The target is a bacterial type II toxin-antitoxin system mRNA interferase toxin of the RelE/StbE family.

Target sequence: MKTRVSIAKKAEKSLNKIPKHILIQFDLWVEIIETDGLKSMQKVKGYRDHALKGERKGQRSSSLSKSWRVIYQLNEVTNQLTVEVLEVNHHEYKK

Starting nanobody, numbered sequentially along the chain: QVQLVETGGGLVQPGGSLRLSCTASGFTFSARFMTWYRQAPGKQRELVAVIGLSNSYTNYTDSVRGRFTISRDNTKNMVYLQMNSLKPEDTAVYYCNVYTGSSWGQGTQVTVSS

Co-folded model of the target and the binder:
Amino acid sequence: MKTRVSIAKKAEKSLNKIPKHILIQFDLWVEIIETDGLKSMQKVKGYRDHALKGERKGQRSSSLSKSWRVIYQLNEVTNQLTVEVLEVNHHEYKK
Amino acid sequence: QVQLVETGGGLVQPGGSLRLSCTASGFTFSARFMTWYRQAPGKQRELVAVIGLSNSYTNYTDSVRGRFTISRDNTKNMVYLQMNSLKPEDTAVYYCNVYTGSSWGQGTQVTVSS
Repeated sequence: MKTRVSIAKKAEKSLNKIPKHILIQFDLWVEIIETDGLKSMQKVKGYRDHALKGERKGQRSSSLSKSWRVIYQLNEVTNQLTVEVLEVNHHEYKK
Repeated sequence: QVQLVETGGGLVQPGGSLRLSCTASGFTFSARFMTWYRQAPGKQRELVAVIGLSNSYTNYTDSVRGRFTISRDNTKNMVYLQMNSLKPEDTAVYYCNVYTGSSWGQGTQVTVSS
């Protein structure tokens, strides 16, 4: 199954404004998914990948740092999994 | 499979200009940062420029800042390096890649000599 990453317009706008070291971590996150697959990315403990609840049910989160998150959803059609990046957000660290 | 094809190199006098092109395939080009590297004879490959997902994010090694401009066209899966005010020390084989990539093209030779 081939896994592709797509980037929604909102996420692209956010990526143009985030710190360089977070953009580098995002690029590595994409590489792992497209080269080794989604499950391989999810096994990286530092990403703390997990399903979201409530208004974001059906979406997932991965951590690029202690304070930056990638929000994404999955679409699977005939032997192709698409990881659609919906948002890249700065998370409140005081909680 | 990842394929990267660099073109646009050549022989040029100091002070001259060249425009390098890179055609990329085998990955989701629009989701990846792209880079130019160069390797002079007997030296390690070095980073020259980085471009983010659009032309809004660029960065350069100090020795080329102000003289080189990286850009991309996501509709054509292409990345470019505009090289102005070329110096003999810019002589090298130039390579493009994704930022974290390990697959390399043949590169394109740039020779700057008086």

Every structure and every effect on binding described here comes from computation, and nothing has been measured.

The first candidate swaps Ser56 to Ile in the binder's CDR2, and computed binding goes up. The serine only grazes the target's Asn16, whereas isoleucine rests against it. A larger, branched side chain probably covers a little more of this helix. Ile56 enters the working design.

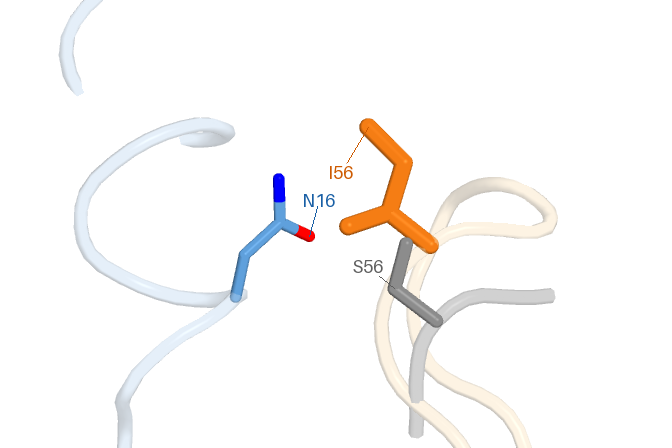
Ser56 to Ile beside target Asn16, with the old side chain in gray, the new one in orange and the target in blue. Here and below, any dashes link polar atoms that lie close in one sampled model; the description keeps to bonds found in a majority of the models.

Next come three swaps in CDR3: Tyr99 to Leu, Thr100 to Ser and Ser102 to Ile. Together they are predicted to improve binding greatly. Leucine lies against the target's Leu23, Ile24 and Asp27, as tyrosine did, though without the backbone hydrogen bond to Asp27. Ser100 keeps the threonine's hydrogen bonds to Asp27 and its contact with Leu28, adds packing against Asp27, and drops the bond to Glu31. Position 102 has no lasting contact either way, and Ile56 slips off Asn16.

Smaller side chains may seat the loop better, but the contacts don't explain so large a gain, and no single swap can take the credit. All three are carried forward.

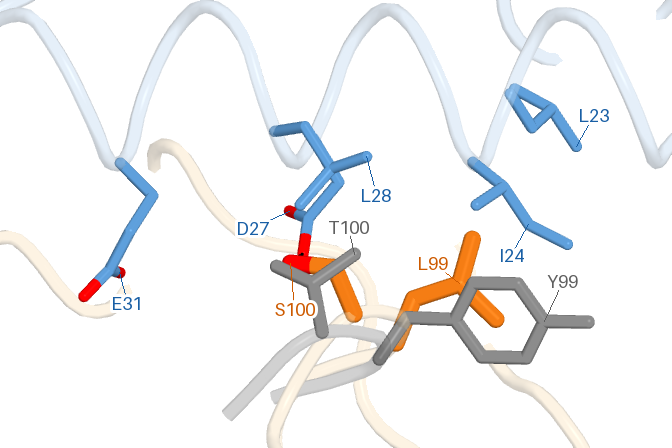
Tyr99 to Leu and Thr100 to Ser, with target Leu23, Ile24, Asp27, Leu28 and Glu31.

Back in CDR2, we change Ser54 to Arg, and this candidate underperforms badly in silico. In the working design, the serine hydrogen-bonds to the target's Glu12. Arginine might seem a natural partner for a glutamate, yet no reliable bound arrangement emerges. The site may have room only for a short side chain, so we keep serine.

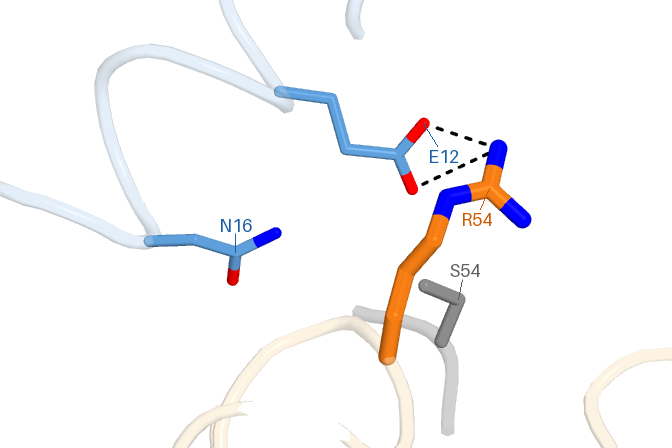
Ser54 to Arg, with target Glu12 and Asn16.

Swapping Arg32 to Glu in CDR1 sends computed binding sharply down. The arginine forms salt bridges with the target's Asp27 and Glu31 and lies along Val30 and Glu31. With glutamate, the complex cannot be modelled with confidence. Reversing the charge likely turns attraction to this acidic patch into repulsion. Arg32 stays.

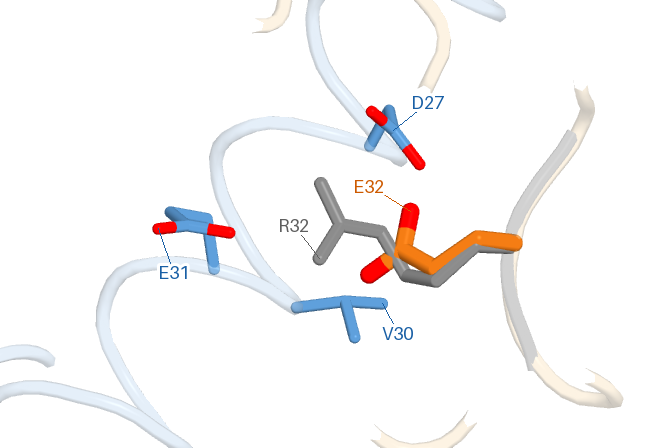
Arg32 to Glu, laid onto the earlier design's pose, with target Asp27, Val30 and Glu31.

Now we combine Arg32 to Tyr and Phe33 to Tyr in CDR1 with Leu99 to Ile in CDR3. The set is predicted to impair binding severely, and it yields no trustworthy complex. Beforehand, Arg32 holds its salt bridges, Phe33 touches the target's Leu15 and Leu23, and Leu99 covers Leu23, Ile24 and Asp27. Losing the positive charge is a plausible cause, though this candidate cannot separate the three effects. None is adopted.

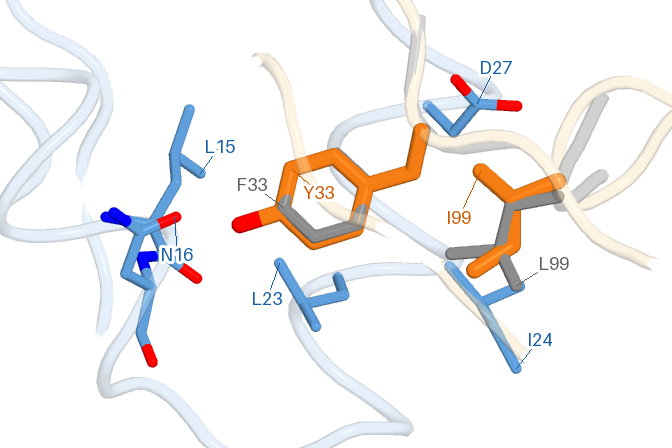
Leu99 to Ile and Phe33 to Tyr, laid onto the earlier design's pose, with target Leu15, Asn16, Leu23, Ile24 and Asp27.

With Leu99 to Phe alone, computed binding goes down. The ring still meets the target's Leu23 and Ile24 but gives up Asp27, and the binder's Arg32 stops packing against Glu31. Both side chains are hydrophobic, so the difference is probably shape, with a broad, rigid ring fitting this helix less well. Leucine remains.

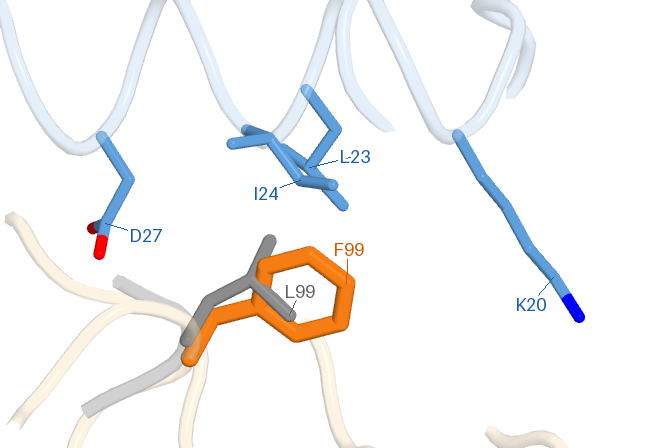
Leu99 to Phe, with target Lys20, Leu23, Ile24 and Asp27.

The same swap in CDR2, Leu53 to Phe, outperforms the working design in silico. Leucine touches the target's Ile7 and Glu12, and phenylalanine keeps both while also reaching Leu15. Elsewhere, the binder's Ile102 settles against Glu31. The ring seems to fill more of the hydrophobic space between the strand bearing Ile7 and the helix bearing Leu15. Phe53 joins the working design.

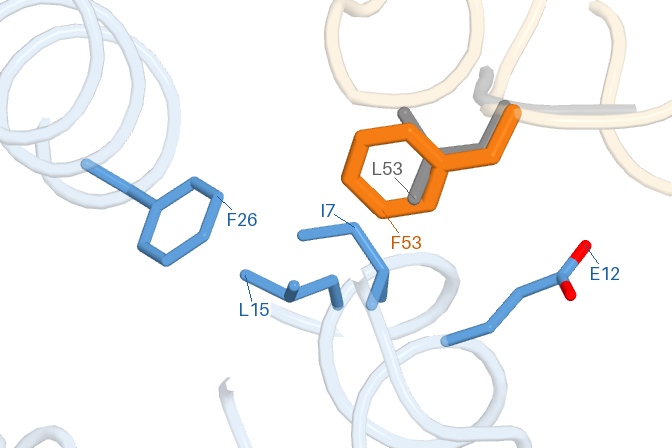
Leu53 to Phe, with target Ile7, Glu12, Leu15 and Phe26.

At that same position, Phe53 to Arg is predicted to impair binding heavily. The ring's contacts with the target's Ile7, Glu12 and Leu15 give way to a model with no dependable placement of the binder. Although Glu12 offers an opposite charge, burying arginine among hydrophobic side chains probably costs more than that pairing could repay. We hold on to phenylalanine.

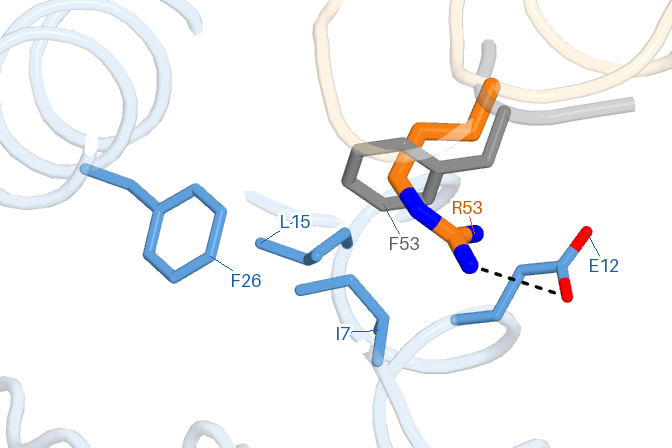
Phe53 to Arg, with target Ile7, Glu12, Leu15 and Phe26.

Turning to CDR1, we swap Thr28 to Asp, and computed binding drops steeply. Threonine hydrogen-bonds to the target's Glu34 through both backbone and side chain. With aspartate, the binding geometry becomes uncertain. The swap replaces a hydroxyl donor with a negative charge beside a glutamate, which would be expected to repel it. Thr28 is retained.

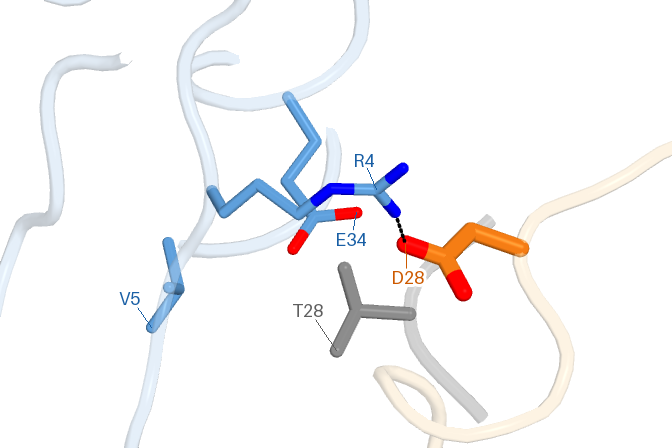
Thr28 to Asp, with target Arg4, Val5 and Glu34.

The candidate carrying Leu99 to Lys in CDR3 underperforms by a wide margin in silico. Leucine sits against the target's Leu23, Ile24 and Asp27, while the lysine variant finds no convincing way to dock. Despite the nearby aspartate, this spot seems to favor a compact hydrophobic group over a long, charged one. The working design is unchanged.

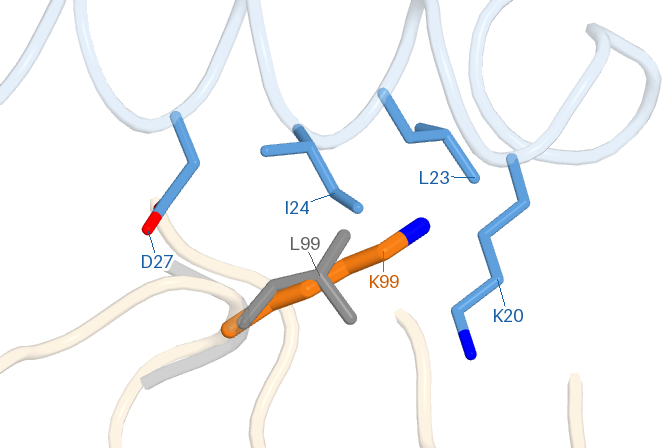
Leu99 to Lys, laid onto the earlier design's pose, with target Lys20, Leu23, Ile24 and Asp27.

We now take Phe33 to Tyr by itself, and computed binding stays about level. The CDR1 ring still rests on the target's Leu23, and the tyrosine adds hydrogen bonds to the backbone of Leu15 and Asn16 and to the Asn16 side chain. Those bonds may only repay the cost of taking a hydroxyl out of water. This also suggests that the earlier three-swap loss owes more to position 32 or 99. With no clear gain, Phe33 stays.

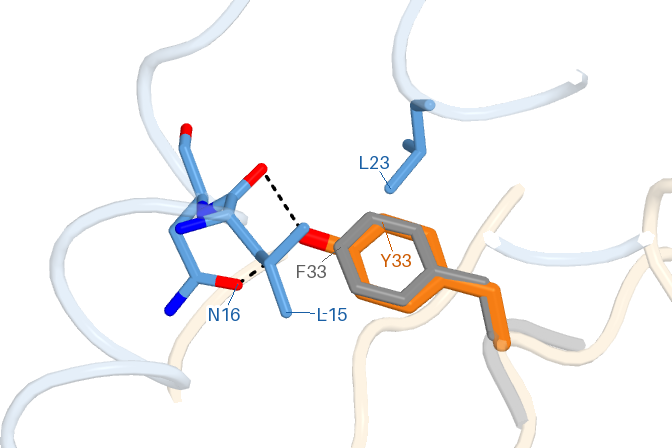
Phe33 to Tyr, with target Leu15, Asn16 and Leu23.

Another candidate brings together Phe27 to Tyr and Phe33 to Ala in CDR1 with Phe53 to Tyr in CDR2. Computed binding goes down a long way. Position 27 remains marginal, brushing the target's Glu34 and now Glu31. Ala33 still touches Leu23 and makes a backbone hydrogen bond to Asp27. Tyr53 keeps Ile7 and Leu15 but trades Glu12 for Leu23 and Phe26. The binder's Ile56 and Tyr57 pick up Asn16 and Leu23 respectively, while Ile102 leaves Glu31.

New contacts, then, need not mean a better prediction. Removing the ring at 33 may leave a gap, and the hydroxyl at 53 may sit poorly in hydrophobic surroundings, but neither effect is isolated. We set all three aside.

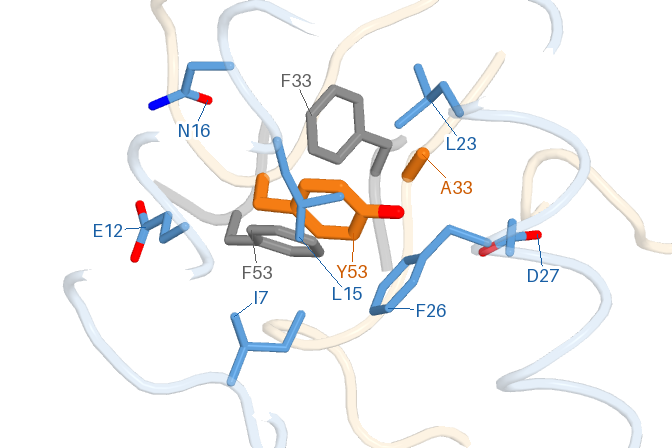
Phe53 to Tyr and Phe33 to Ala, with target Ile7, Glu12, Leu15, Asn16, Leu23, Phe26 and Asp27.

Ser30 to Asn, in CDR1, is predicted to impair binding. Serine just skims the target's Ile7, and asparagine makes no persistent contact, while the binder's Leu99 gains a backbone hydrogen bond to Asp27. These small shifts don't account for the decline. Serine is kept.

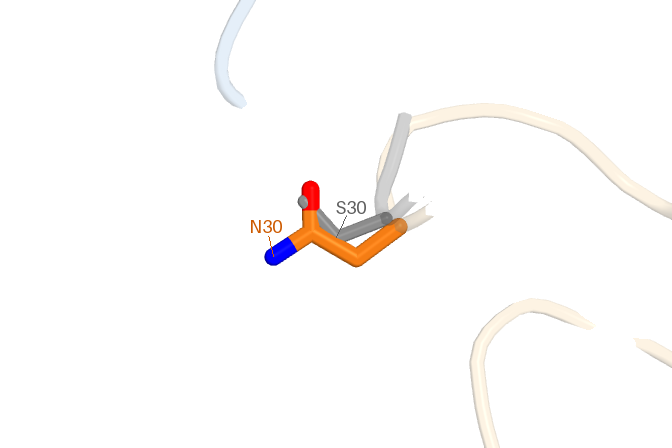
Ser30 to Asn, with no target residue near enough to be drawn.

Next we combine Phe53 to Leu and Ile56 to Ser in CDR2 with Ser100 to Asp in CDR3. This candidate falls far behind in silico and gives no credible complex. The CDR2 swaps undo earlier gains, removing the ring against the target's Ile7, Glu12 and Leu15 and the isoleucine that lightly touches Glu12 and Asn16. Ser100 hydrogen-bonds to Asp27 and packs against Asp27 and Leu28, so aspartate there would put like charges together. That repulsion may compound the reversions, though their shares are unknown. None is carried forward.

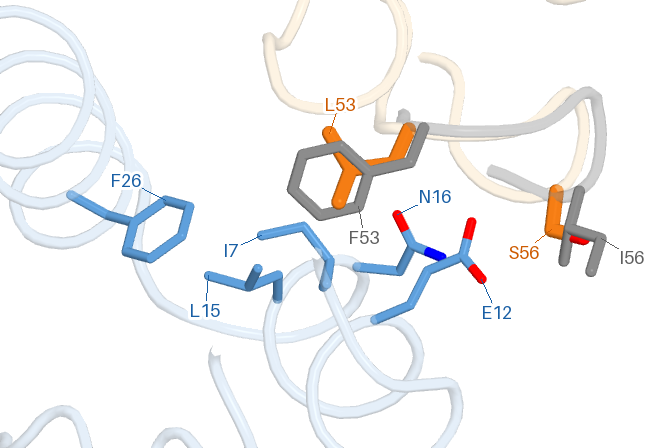
Phe53 to Leu and Ile56 to Ser, with target Ile7, Glu12, Leu15, Asn16 and Phe26.

Changing Ile102 to Asn in CDR3 leaves predicted binding essentially unchanged. Isoleucine leans on the target's Glu31, and asparagine has no stable partner. That contact apparently adds little, which suggests that the earlier CDR3 gain comes mainly from position 99, position 100 or both. The working design keeps Ile102.

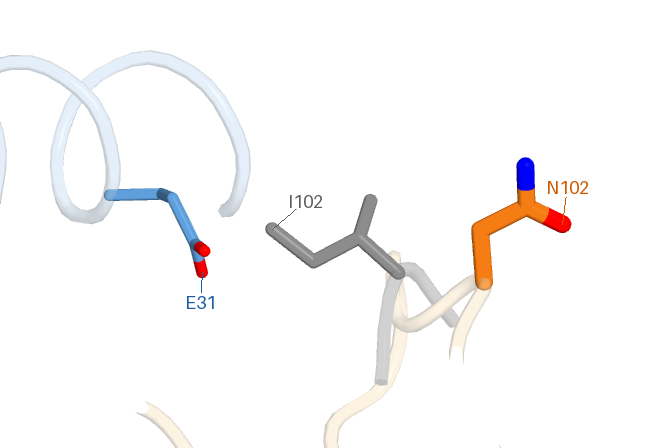
Ile102 to Asn, with target Glu31.

We then swap Ala31 to Ile and Phe33 to Pro in CDR1, along with Phe53 to Leu in CDR2. The combination underperforms markedly in silico. Ile31 adds the target's Val30 to alanine's contacts with Val5 and Ile7, and Pro33 touches Asp27 as well as Leu23. Leu53, however, keeps only Glu12, losing Ile7 and Leu15. The binder's Arg32 shifts its packing from Val30 to Asp27, and Ile56 meets Asn16. Meanwhile, Thr28 loses its backbone hydrogen bond to Glu34, and Ser54 its bond to Glu12.

Leucine at 53 has already fared worse than phenylalanine, and extra bulk at 31 or a rigid proline at 33 may also displace the loops. These swaps are left behind.

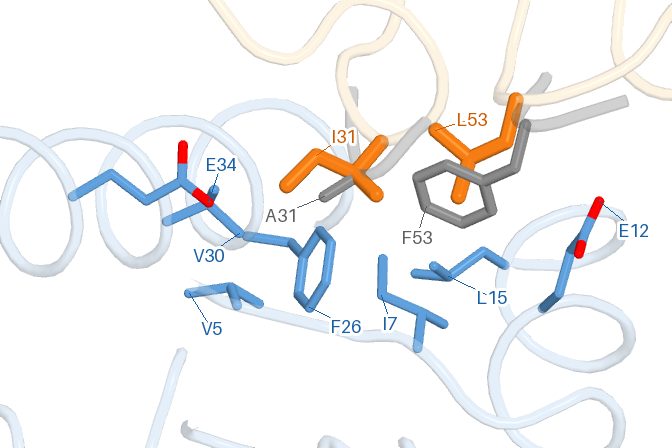
Ala31 to Ile and Phe53 to Leu, with target Val5, Ile7, Glu12, Leu15, Phe26, Val30 and Glu34.

The best design overall carries Leu53 to Phe, Ser56 to Ile, Tyr99 to Leu, Thr100 to Ser and Ser102 to Ile. It far outperforms the starting nanobody in silico, and its interface is modelled with confidence.

Final sequence: QVQLVETGGGLVQPGGSLRLSCTASGFTFSARFMTWYRQAPGKQRELVAVIGFSNIYTNYTDSVRGRFTISRDNTKNMVYLQMNSLKPEDTAVYYCNVLSGISWGQGTQVTVSS

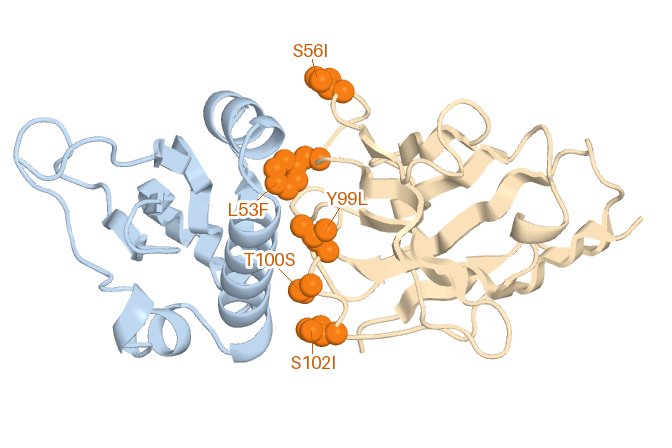
The whole final complex, with the target in pale blue, the binder in pale orange and the side chains that differ from the start as orange spheres.

So what does this target want? The predictions favor a binder that meets its acidic residues with well-placed partners: a positive Arg32 for the target's Asp27 and Glu31, and small hydroxyl side chains, with Thr28 for Glu34, Ser54 for Glu12 and Ser100 for Asp27. They also favor hydrophobic groups of the right shape. On the binder, that means phenylalanine at 53 against the target's Ile7 and Leu15, leucine at 99 against Leu23 and Ile24, and an aromatic ring at 33 against Leu23, where tyrosine does about as well as phenylalanine. The modelled interface also keeps a small Ala31 against Val5 and Ile7, and Tyr57 against Asn16. Isoleucine is favored over serine at 56, as is serine over asparagine at 30, while 102 accepts either isoleucine or asparagine.

The predictions argue against negative charge at binder positions 28 and 32, and probably at 100, and against phenylalanine at 99. They also disfavor long, positive side chains at 53, 54 and 99, even though each of those positions has an acidic target residue close by.